Recognition of a Glomeromycetes protein by a nanobody

The target is a ribosomal protein/NADH dehydrogenase domain-containing protein from Glomeromycetes, or possibly one domain of it: MSKNIVKKIPISNLSRKIIDLRTGLGAVKLKPVVKKISLVYSVKNDNAGARYFKKENLPRIIYNNPGLPIEVSVLKEKGVKPTLTIEFDNSKDEIIDLTKKMSEDICIEFIQITDAKPAILI

The binder is a nanobody with this starting sequence: EVQLAESGGGLVEPGGSLRLSCAASGRISRILSMGWGRQAPGKQRELVATIRSTGRTRYVDSVKGRFTISRDNAKNTVYLQMNSLKPEDTAVYYCNAIYYDANGGFDNSWGQGTQVTVSS

The two are predicted to dock like this:
């Protein structure tokens, strides 16, 4: 544990999955003012970034923020603008336009807007 | 482990200009984003400007057209050119970096801050 500089933990598929959820991009703790997250995109558009954000980054956000309402709407019609909406307790919602963004960019923008911190202290 | 070294703050008259610099050093595997936030007395820190490793920039509305963020990839250094400064820009300005360290850990780090004061 204290000597796990390169994450040399006893290997099981579950243990490796948990380490990935705790340490990867999106493994953040959100401030209590963040009340809900909503992701919307269409499979009929060029929305690779939104799809990969849902697949790769969002599970880490979910894992590290138990009880946070997270809504995902995957639509089948063309012309749907991909968005990530962040609802705050005492301020206006923030809406991130995901058009032509890579999943890494989406996650970084999310972290910046929420001022989120890593779930594990370094 | 990772250090953010800020400079360039000071006292300036309204309408004046300042240029902030921040160099990131230490055991960094990959920088994803650098930027600047500011905190005025009695207020929460707000993000002011960011720049991705790819060159993409973002600004808060209150500084658009007046502030320009740029970087020197070779030096892991980010700059904030602040023009047409207003008393409302008075704050401690903090360097921000989002990065992977040499151990593969993700971090969202802030520097120690540099004071910018705009007053007559």
């Amino acid at each position: 544990m204290s000597k796990n500089i390169v994450k040399k933990i006893p290997i099981s598929n579950l243990s490796r999955k948990i380490i990935d959820l705790r340490t990867g991009l999106g493994a953040v703790k959100l401030k209590p003012v963040v009340k809900k997250i909503s992701l919307v995109y269409s499979v009929k558009n060029d929305n690779a970034g939104a799809r990969y954000f849902k697949k790769e980054n969002l599970p880490r956000i979910i894992y590290n923020n138990p009880g946070l309402p997270i809504e995902v709407s995957v639509l089948k019609e063309k012309g749907v603008k991909p968005t990530l909406t962040i609802e705050f307790d005492n301020s206006k919602d923030e809406i991130i336009d995901l058009t032509k963004k890579m999943s890494e960019d989406i996650c970084i923008e999310f972290i910046q807007i929420t001022d989120a911190k890593p779930a594990i202290l370094i | 482990e990772v250090q953010l070294a800020e400079s360039g703050g000071g006292l300036v008259e309204p309408g004046g200009s300042l240029r902030l610099s921040c160099a990131a050093s230490g055991r960094i595997s990959r920088i994803l984003s650098m930027g600047w936030g500011r905190q005025a007395p009695g207020k929460q820190r707000e993000l002011v400007a960011t720049i991705r490793s790819t060159g993409r920039t973002r600004y808060v509305d209150s500084v658009k057209g007046r502030f320009t963020i740029s970087r020197d990839n070779a030096k892991n250094t980010v700059y904030l050119q602040m023009n047409s400064l207003k008393p409302e820009d008075t704050a401690v300005y903090y360097c921000n970096a989002i990065y992977y360290d040499a151990n593969g850990g993700f971090d969202n780090s802030w520097g120690q801050g540099t004071q910018v004061t705009v007053s007559s």

The site on the target centres on a helix bearing the acidic Glu104, Asp105 and Glu109 alongside Ile108, Ile111 and Gln112. Nearby loops contribute Gly24 to Val28 and Ala116 to Pro118. Residues are numbered sequentially along each chain, without an antibody numbering scheme, and every swap is in the binder. All structures and outcomes are computed, and none has been measured.

Trial 1. Arg30→Leu, in CDR1, ranks far lower than the starting design. The arginine forms a salt bridge with the target's Glu104, whereas leucine finds no lasting partner. Losing this charge pair is the likely cost.

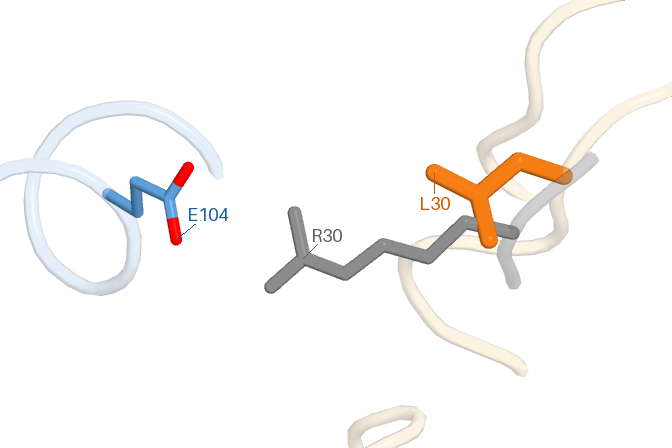
Arg30→Leu beside the target's Glu104, with the old side chain in gray, the new one in orange and target residues in blue. Each close-up shows one of several predicted models, with close polar atoms joined by dashes; the text follows the consensus of the predictions, so the two can differ.

Trial 2. Asn103→Trp, in CDR3, leaves the ranking about level, and the starting design remains the running best. Neither side chain keeps in contact with the target, so the added aromatic surface apparently goes unused.

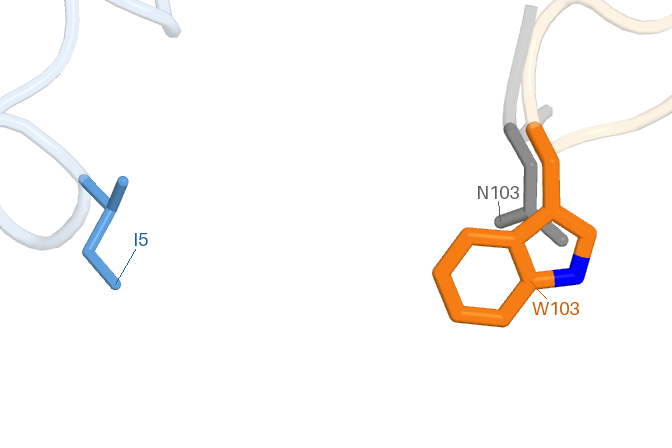
Asn103→Trp, shown with the target's Ile5.

Trial 3. With Thr50→His in CDR2, the design ranks lower. Threonine rests against the target's Gln112, while histidine only grazes that residue and Glu109. The larger ring seems to fit less well than the compact threonine.

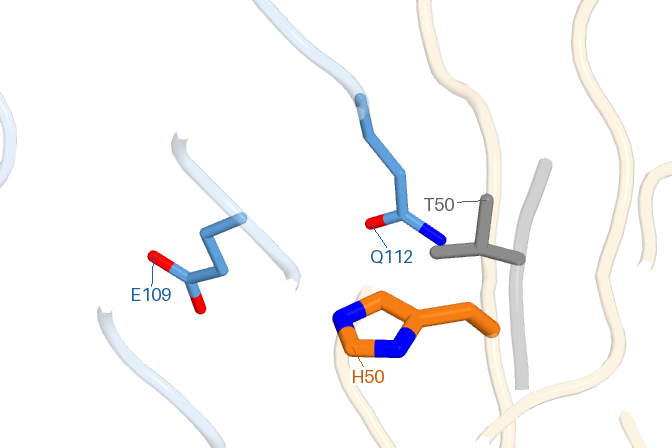
Thr50→His near the target's Glu109 and Gln112.

Trial 4. Ile98→Val, in CDR3, ranks about the same and is not kept. Shorter by a carbon, valine still meets the target's Gln112 but no longer reaches Ile111. Elsewhere, the binder's Asn96 gains a hydrogen bond to Gln112 and its Arg58 settles against the target's Ile113, which may offset the loss.

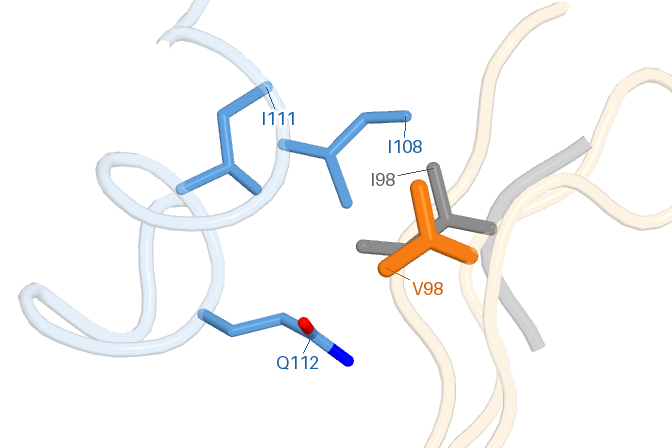
Ile98→Val with the target's Ile108, Ile111 and Gln112.

Trial 5. Asn108→Leu, in CDR3, ranks higher and becomes the running best. Asparagine lies against the target's Ile111 and hydrogen-bonds to the backbone of Ala116. Leucine gives up both and takes over the contact with the target's Pro118 from the binder's Asp107. A nonpolar side chain plausibly suits the proline ring better. The binder's Arg58 also ends its close approach to the target's like-charged Lys101, which may help.

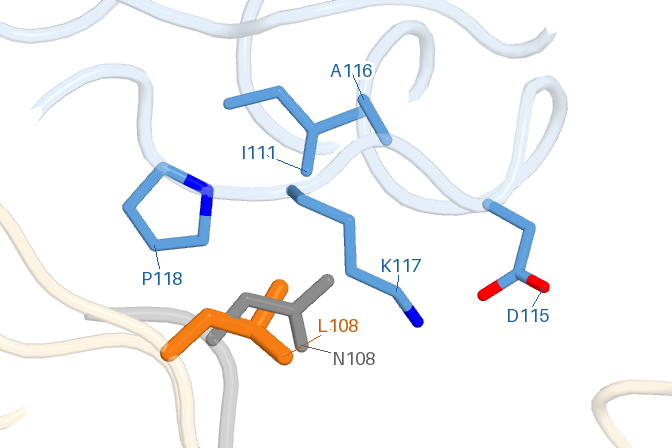
Asn108→Leu with the target's Ile111, Asp115, Ala116, Lys117 and Pro118.

Trial 6. Leu32→Asp, in CDR1, ranks far below the running best. Leucine packs against the target's Glu104 and Ile108, but with aspartate the complex has no reliable predicted arrangement. A carboxylate here would probably repel the glutamate and offer the isoleucine little nonpolar surface.

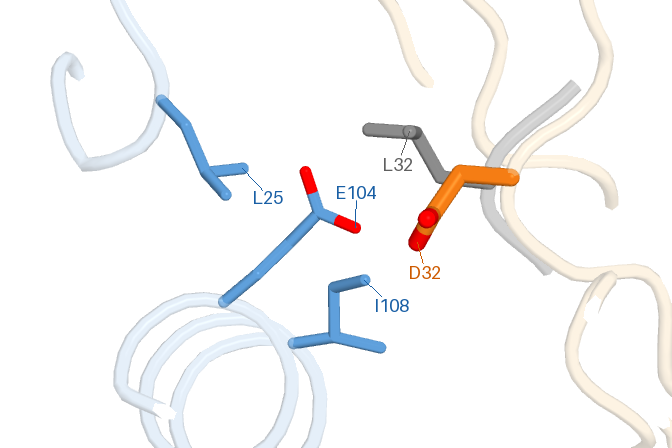
Leu32→Asp, laid onto the earlier design's pose, with the target's Leu25, Glu104 and Ile108.

Trial 7. After Phe106→Ala in CDR3, the design ranks much lower. The phenylalanine nestles among the target's Gly24, Leu25, Val28, Ile111 and Pro118, and its backbone hydrogen-bonds to that of Thr23. The alanine variant cannot be placed on the target with confidence. A methyl group would leave this largely nonpolar pocket unfilled, which suggests that the ring is an anchor.

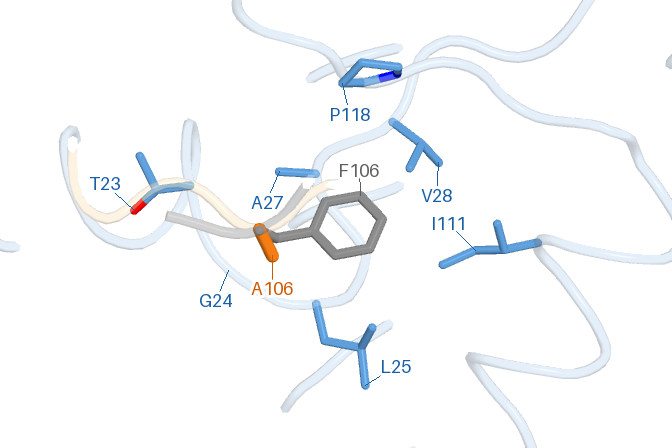
Phe106→Ala with the target's Thr23, Gly24, Leu25, Ala27, Val28, Ile111 and Pro118.

Trial 8. Leu32→Lys ranks lower. Lysine only brushes the target's Glu104 and Ile108, where leucine sits snugly. The binder's Arg30 also loses its salt bridge to Glu104, and a new hydrogen bond from the binder's Tyr100 to that glutamate does not appear to compensate. Since either charge at position 32 falls behind leucine, nonpolar packing seems to be what matters there.

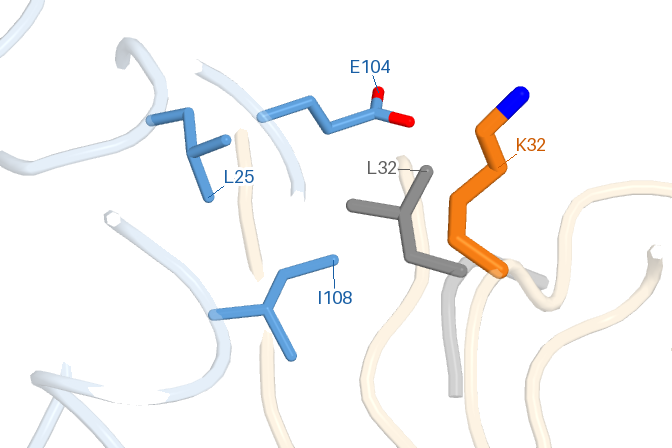
Leu32→Lys with the target's Leu25, Glu104 and Ile108.

Trial 9. Arg30→Thr ranks far lower. The salt bridge to the target's Glu104 disappears with nothing in its place, and the binder's Thr50 slips off the target's Gln112. A small polar residue thus serves no better than leucine, implying that the position needs arginine's reach and charge.

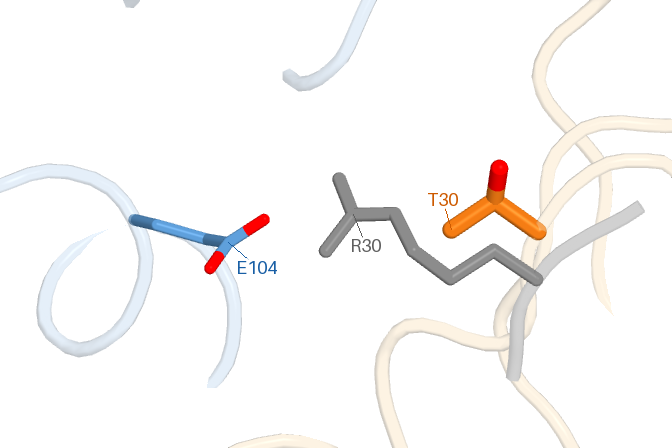
Arg30→Thr beside the target's Glu104.

Trial 10. The variant with Ser33→Phe, in CDR1, ranks much lower. Serine hydrogen-bonds to the target's Gln112, whereas phenylalanine leaves the binding geometry uncertain. The ring lacks a hydroxyl and is probably too bulky to sit so close to the helix.

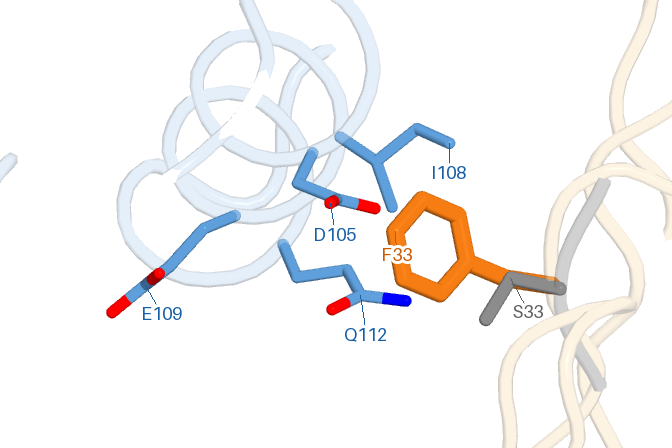
Ser33→Phe, laid onto the earlier design's pose, with the target's Asp105, Ile108, Glu109 and Gln112.

Trial 11. Asn96→Arg, at the base of CDR3, ranks far lower. Asparagine has only a glancing contact with the target's Gln112. Arginine forms salt bridges with the target's Glu104 and Asp105, but the nanobody now sits in a different pose. The long side chain may not fit the earlier arrangement, and the new charge pairs come with no overall benefit.

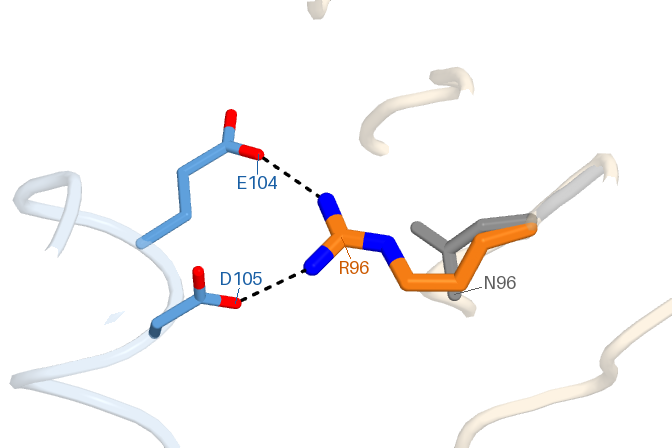
Asn96→Arg with the target's Glu104 and Asp105, the old binder laid onto the new pose.

Trial 12. With Asp107→Pro in CDR3, the design ranks far lower. The aspartate scarcely meets the target's Pro118, so its contacts do not explain why the variant has no dependable pose. Proline restricts the backbone and may distort the loop next to the binder's Phe106.

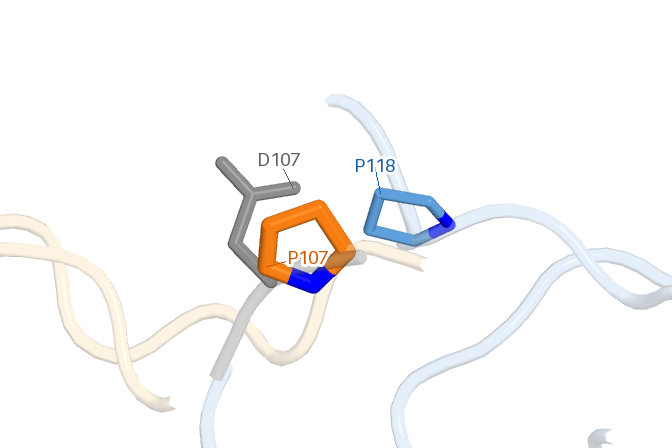
Asp107→Pro near the target's Pro118.

Trial 13. Arg52→Phe, in CDR2, ranks higher and is carried forward with Leu108. Arginine forms salt bridges with the target's Glu104 and Asp105 and leans on Asp105 and Ile108. Phenylalanine trades the charge pairs for packing across Asp105, Ile108 and Glu109. Its neighbours adjust: the binder's Thr54 gains a hydrogen bond to Asp105, Thr50 gains one to Gln112, and Ser33 moves from Gln112 to Ile108. A flat ring on the helix, with polar contacts around it, appears to outweigh the lost salt bridges.

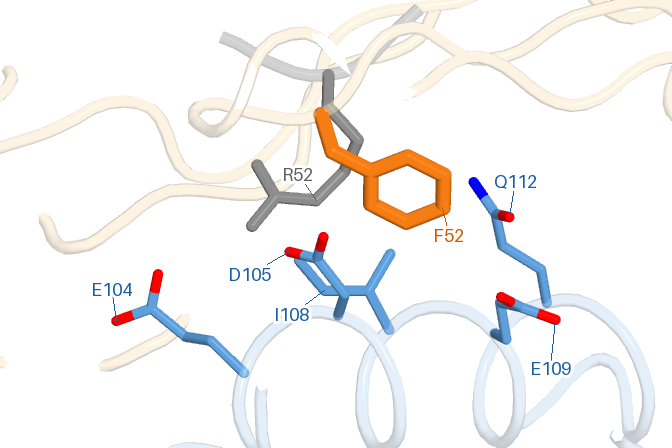
Arg52→Phe with the target's Glu104, Asp105, Ile108, Glu109 and Gln112.

Trial 14. Phe106→Trp ranks higher, giving a new running best. Tryptophan keeps the phenylalanine's pocket contacts and its backbone bond to the target's Thr23. It also reaches the target's Ala27 and Lys117 and hydrogen-bonds to the Ala27 backbone. The indole probably fills the pocket more completely while its NH satisfies a polar group there.

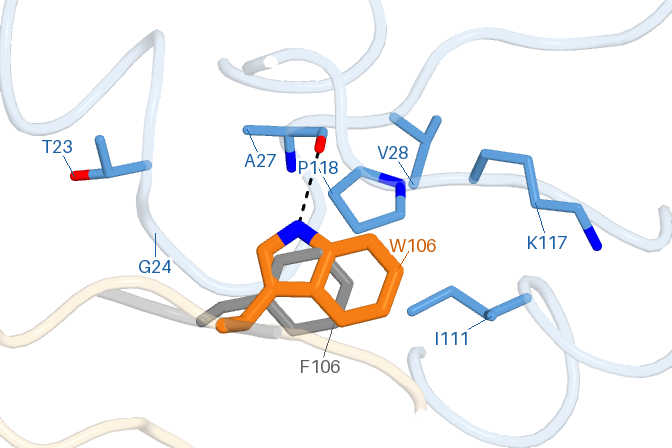
Phe106→Trp with the target's Thr23, Gly24, Ala27, Val28, Ile111, Lys117 and Pro118.

Trial 15. Arg58→Thr, in CDR2, ranks lower. Arginine lies along the target's Glu109 and forms a salt bridge with it, while the short, neutral threonine makes no persistent contact. Unlike the phenylalanine at position 52, it supplies no packing in exchange for the charge, which likely explains the decline.

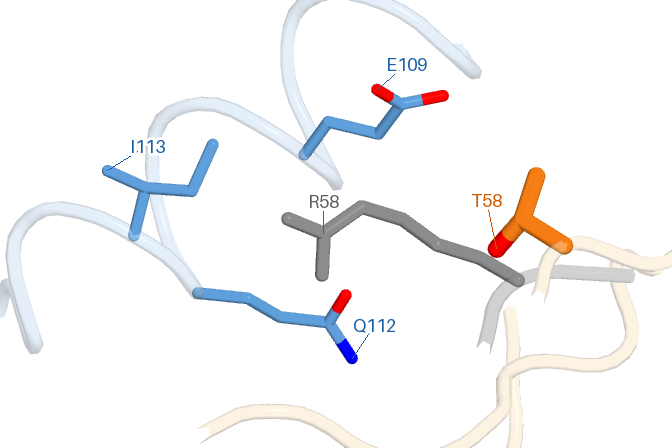
Arg58→Thr with the target's Glu109, Gln112 and Ile113.

Trial 16. With Tyr100→Arg in CDR3, the design ranks lower. Tyrosine covers the target's Gly24 and Leu25 and hydrogen-bonds to the Leu25 backbone. Arginine hardly engages either residue, and the binder's Trp106 loses touch with Gly24. A flexible, charged chain seems a poor substitute for a ring against this uncharged stretch of loop.

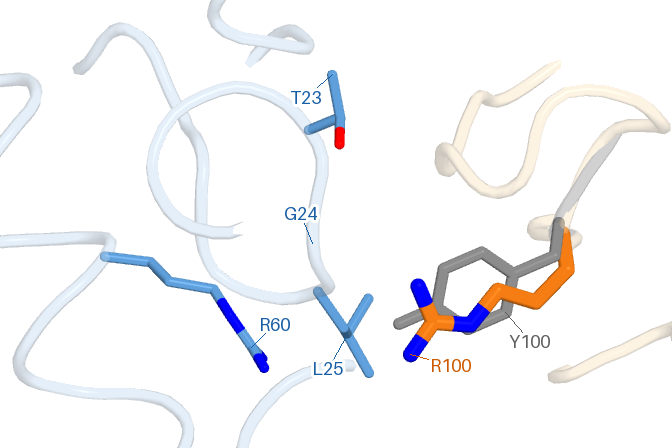
Tyr100→Arg with the target's Thr23, Gly24, Leu25 and Arg60.

The best design overall carries Arg52→Phe + Phe106→Trp + Asn108→Leu. It ranks far higher than the starting design, and its interface is predicted with confidence.

Its sequence is: EVQLAESGGGLVEPGGSLRLSCAASGRISRILSMGWGRQAPGKQRELVATIFSTGRTRYVDSVKGRFTISRDNAKNTVYLQMNSLKPEDTAVYYCNAIYYDANGGWDLSWGQGTQVTVSS

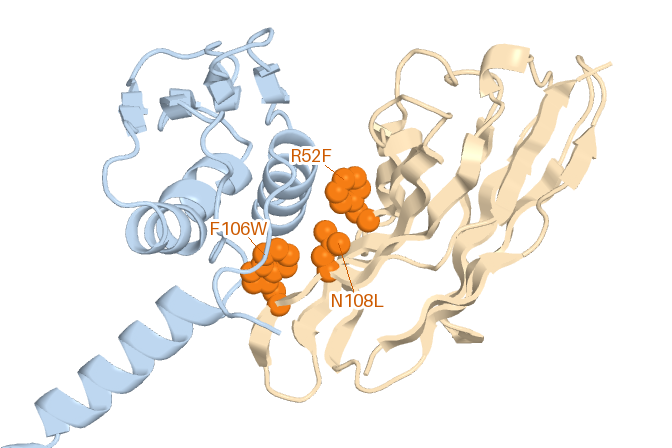
The whole final complex, with the target in pale blue, the binder in pale orange and the side chains that differ from the start as orange spheres.

For this target, the predictions favor aromatic and nonpolar packing supported by well-placed positive charges. Binder position 106 needs a large aromatic, preferably tryptophan, in the pocket lined by the target's Leu25, Val28, Ile111 and Pro118, with the binder's Tyr100 covering the adjoining loop. Against the helix, the binder's Leu32 and Phe52 pack around the target's Ile108, while its Arg30 and Arg58 pair with the target's Glu104 and Glu109. Leucine is preferred to asparagine at binder position 108, although it has no steady target contact in the final model.

The predictions also favor keeping binder positions 33 and 50 small and polar. They argue against charge at 32, arginine at 96 or 100, proline at 107, a small residue at 106, and removal of the arginines at 30 and 58. Although the helix is acidic, extra positive charge is not in itself expected to strengthen binding.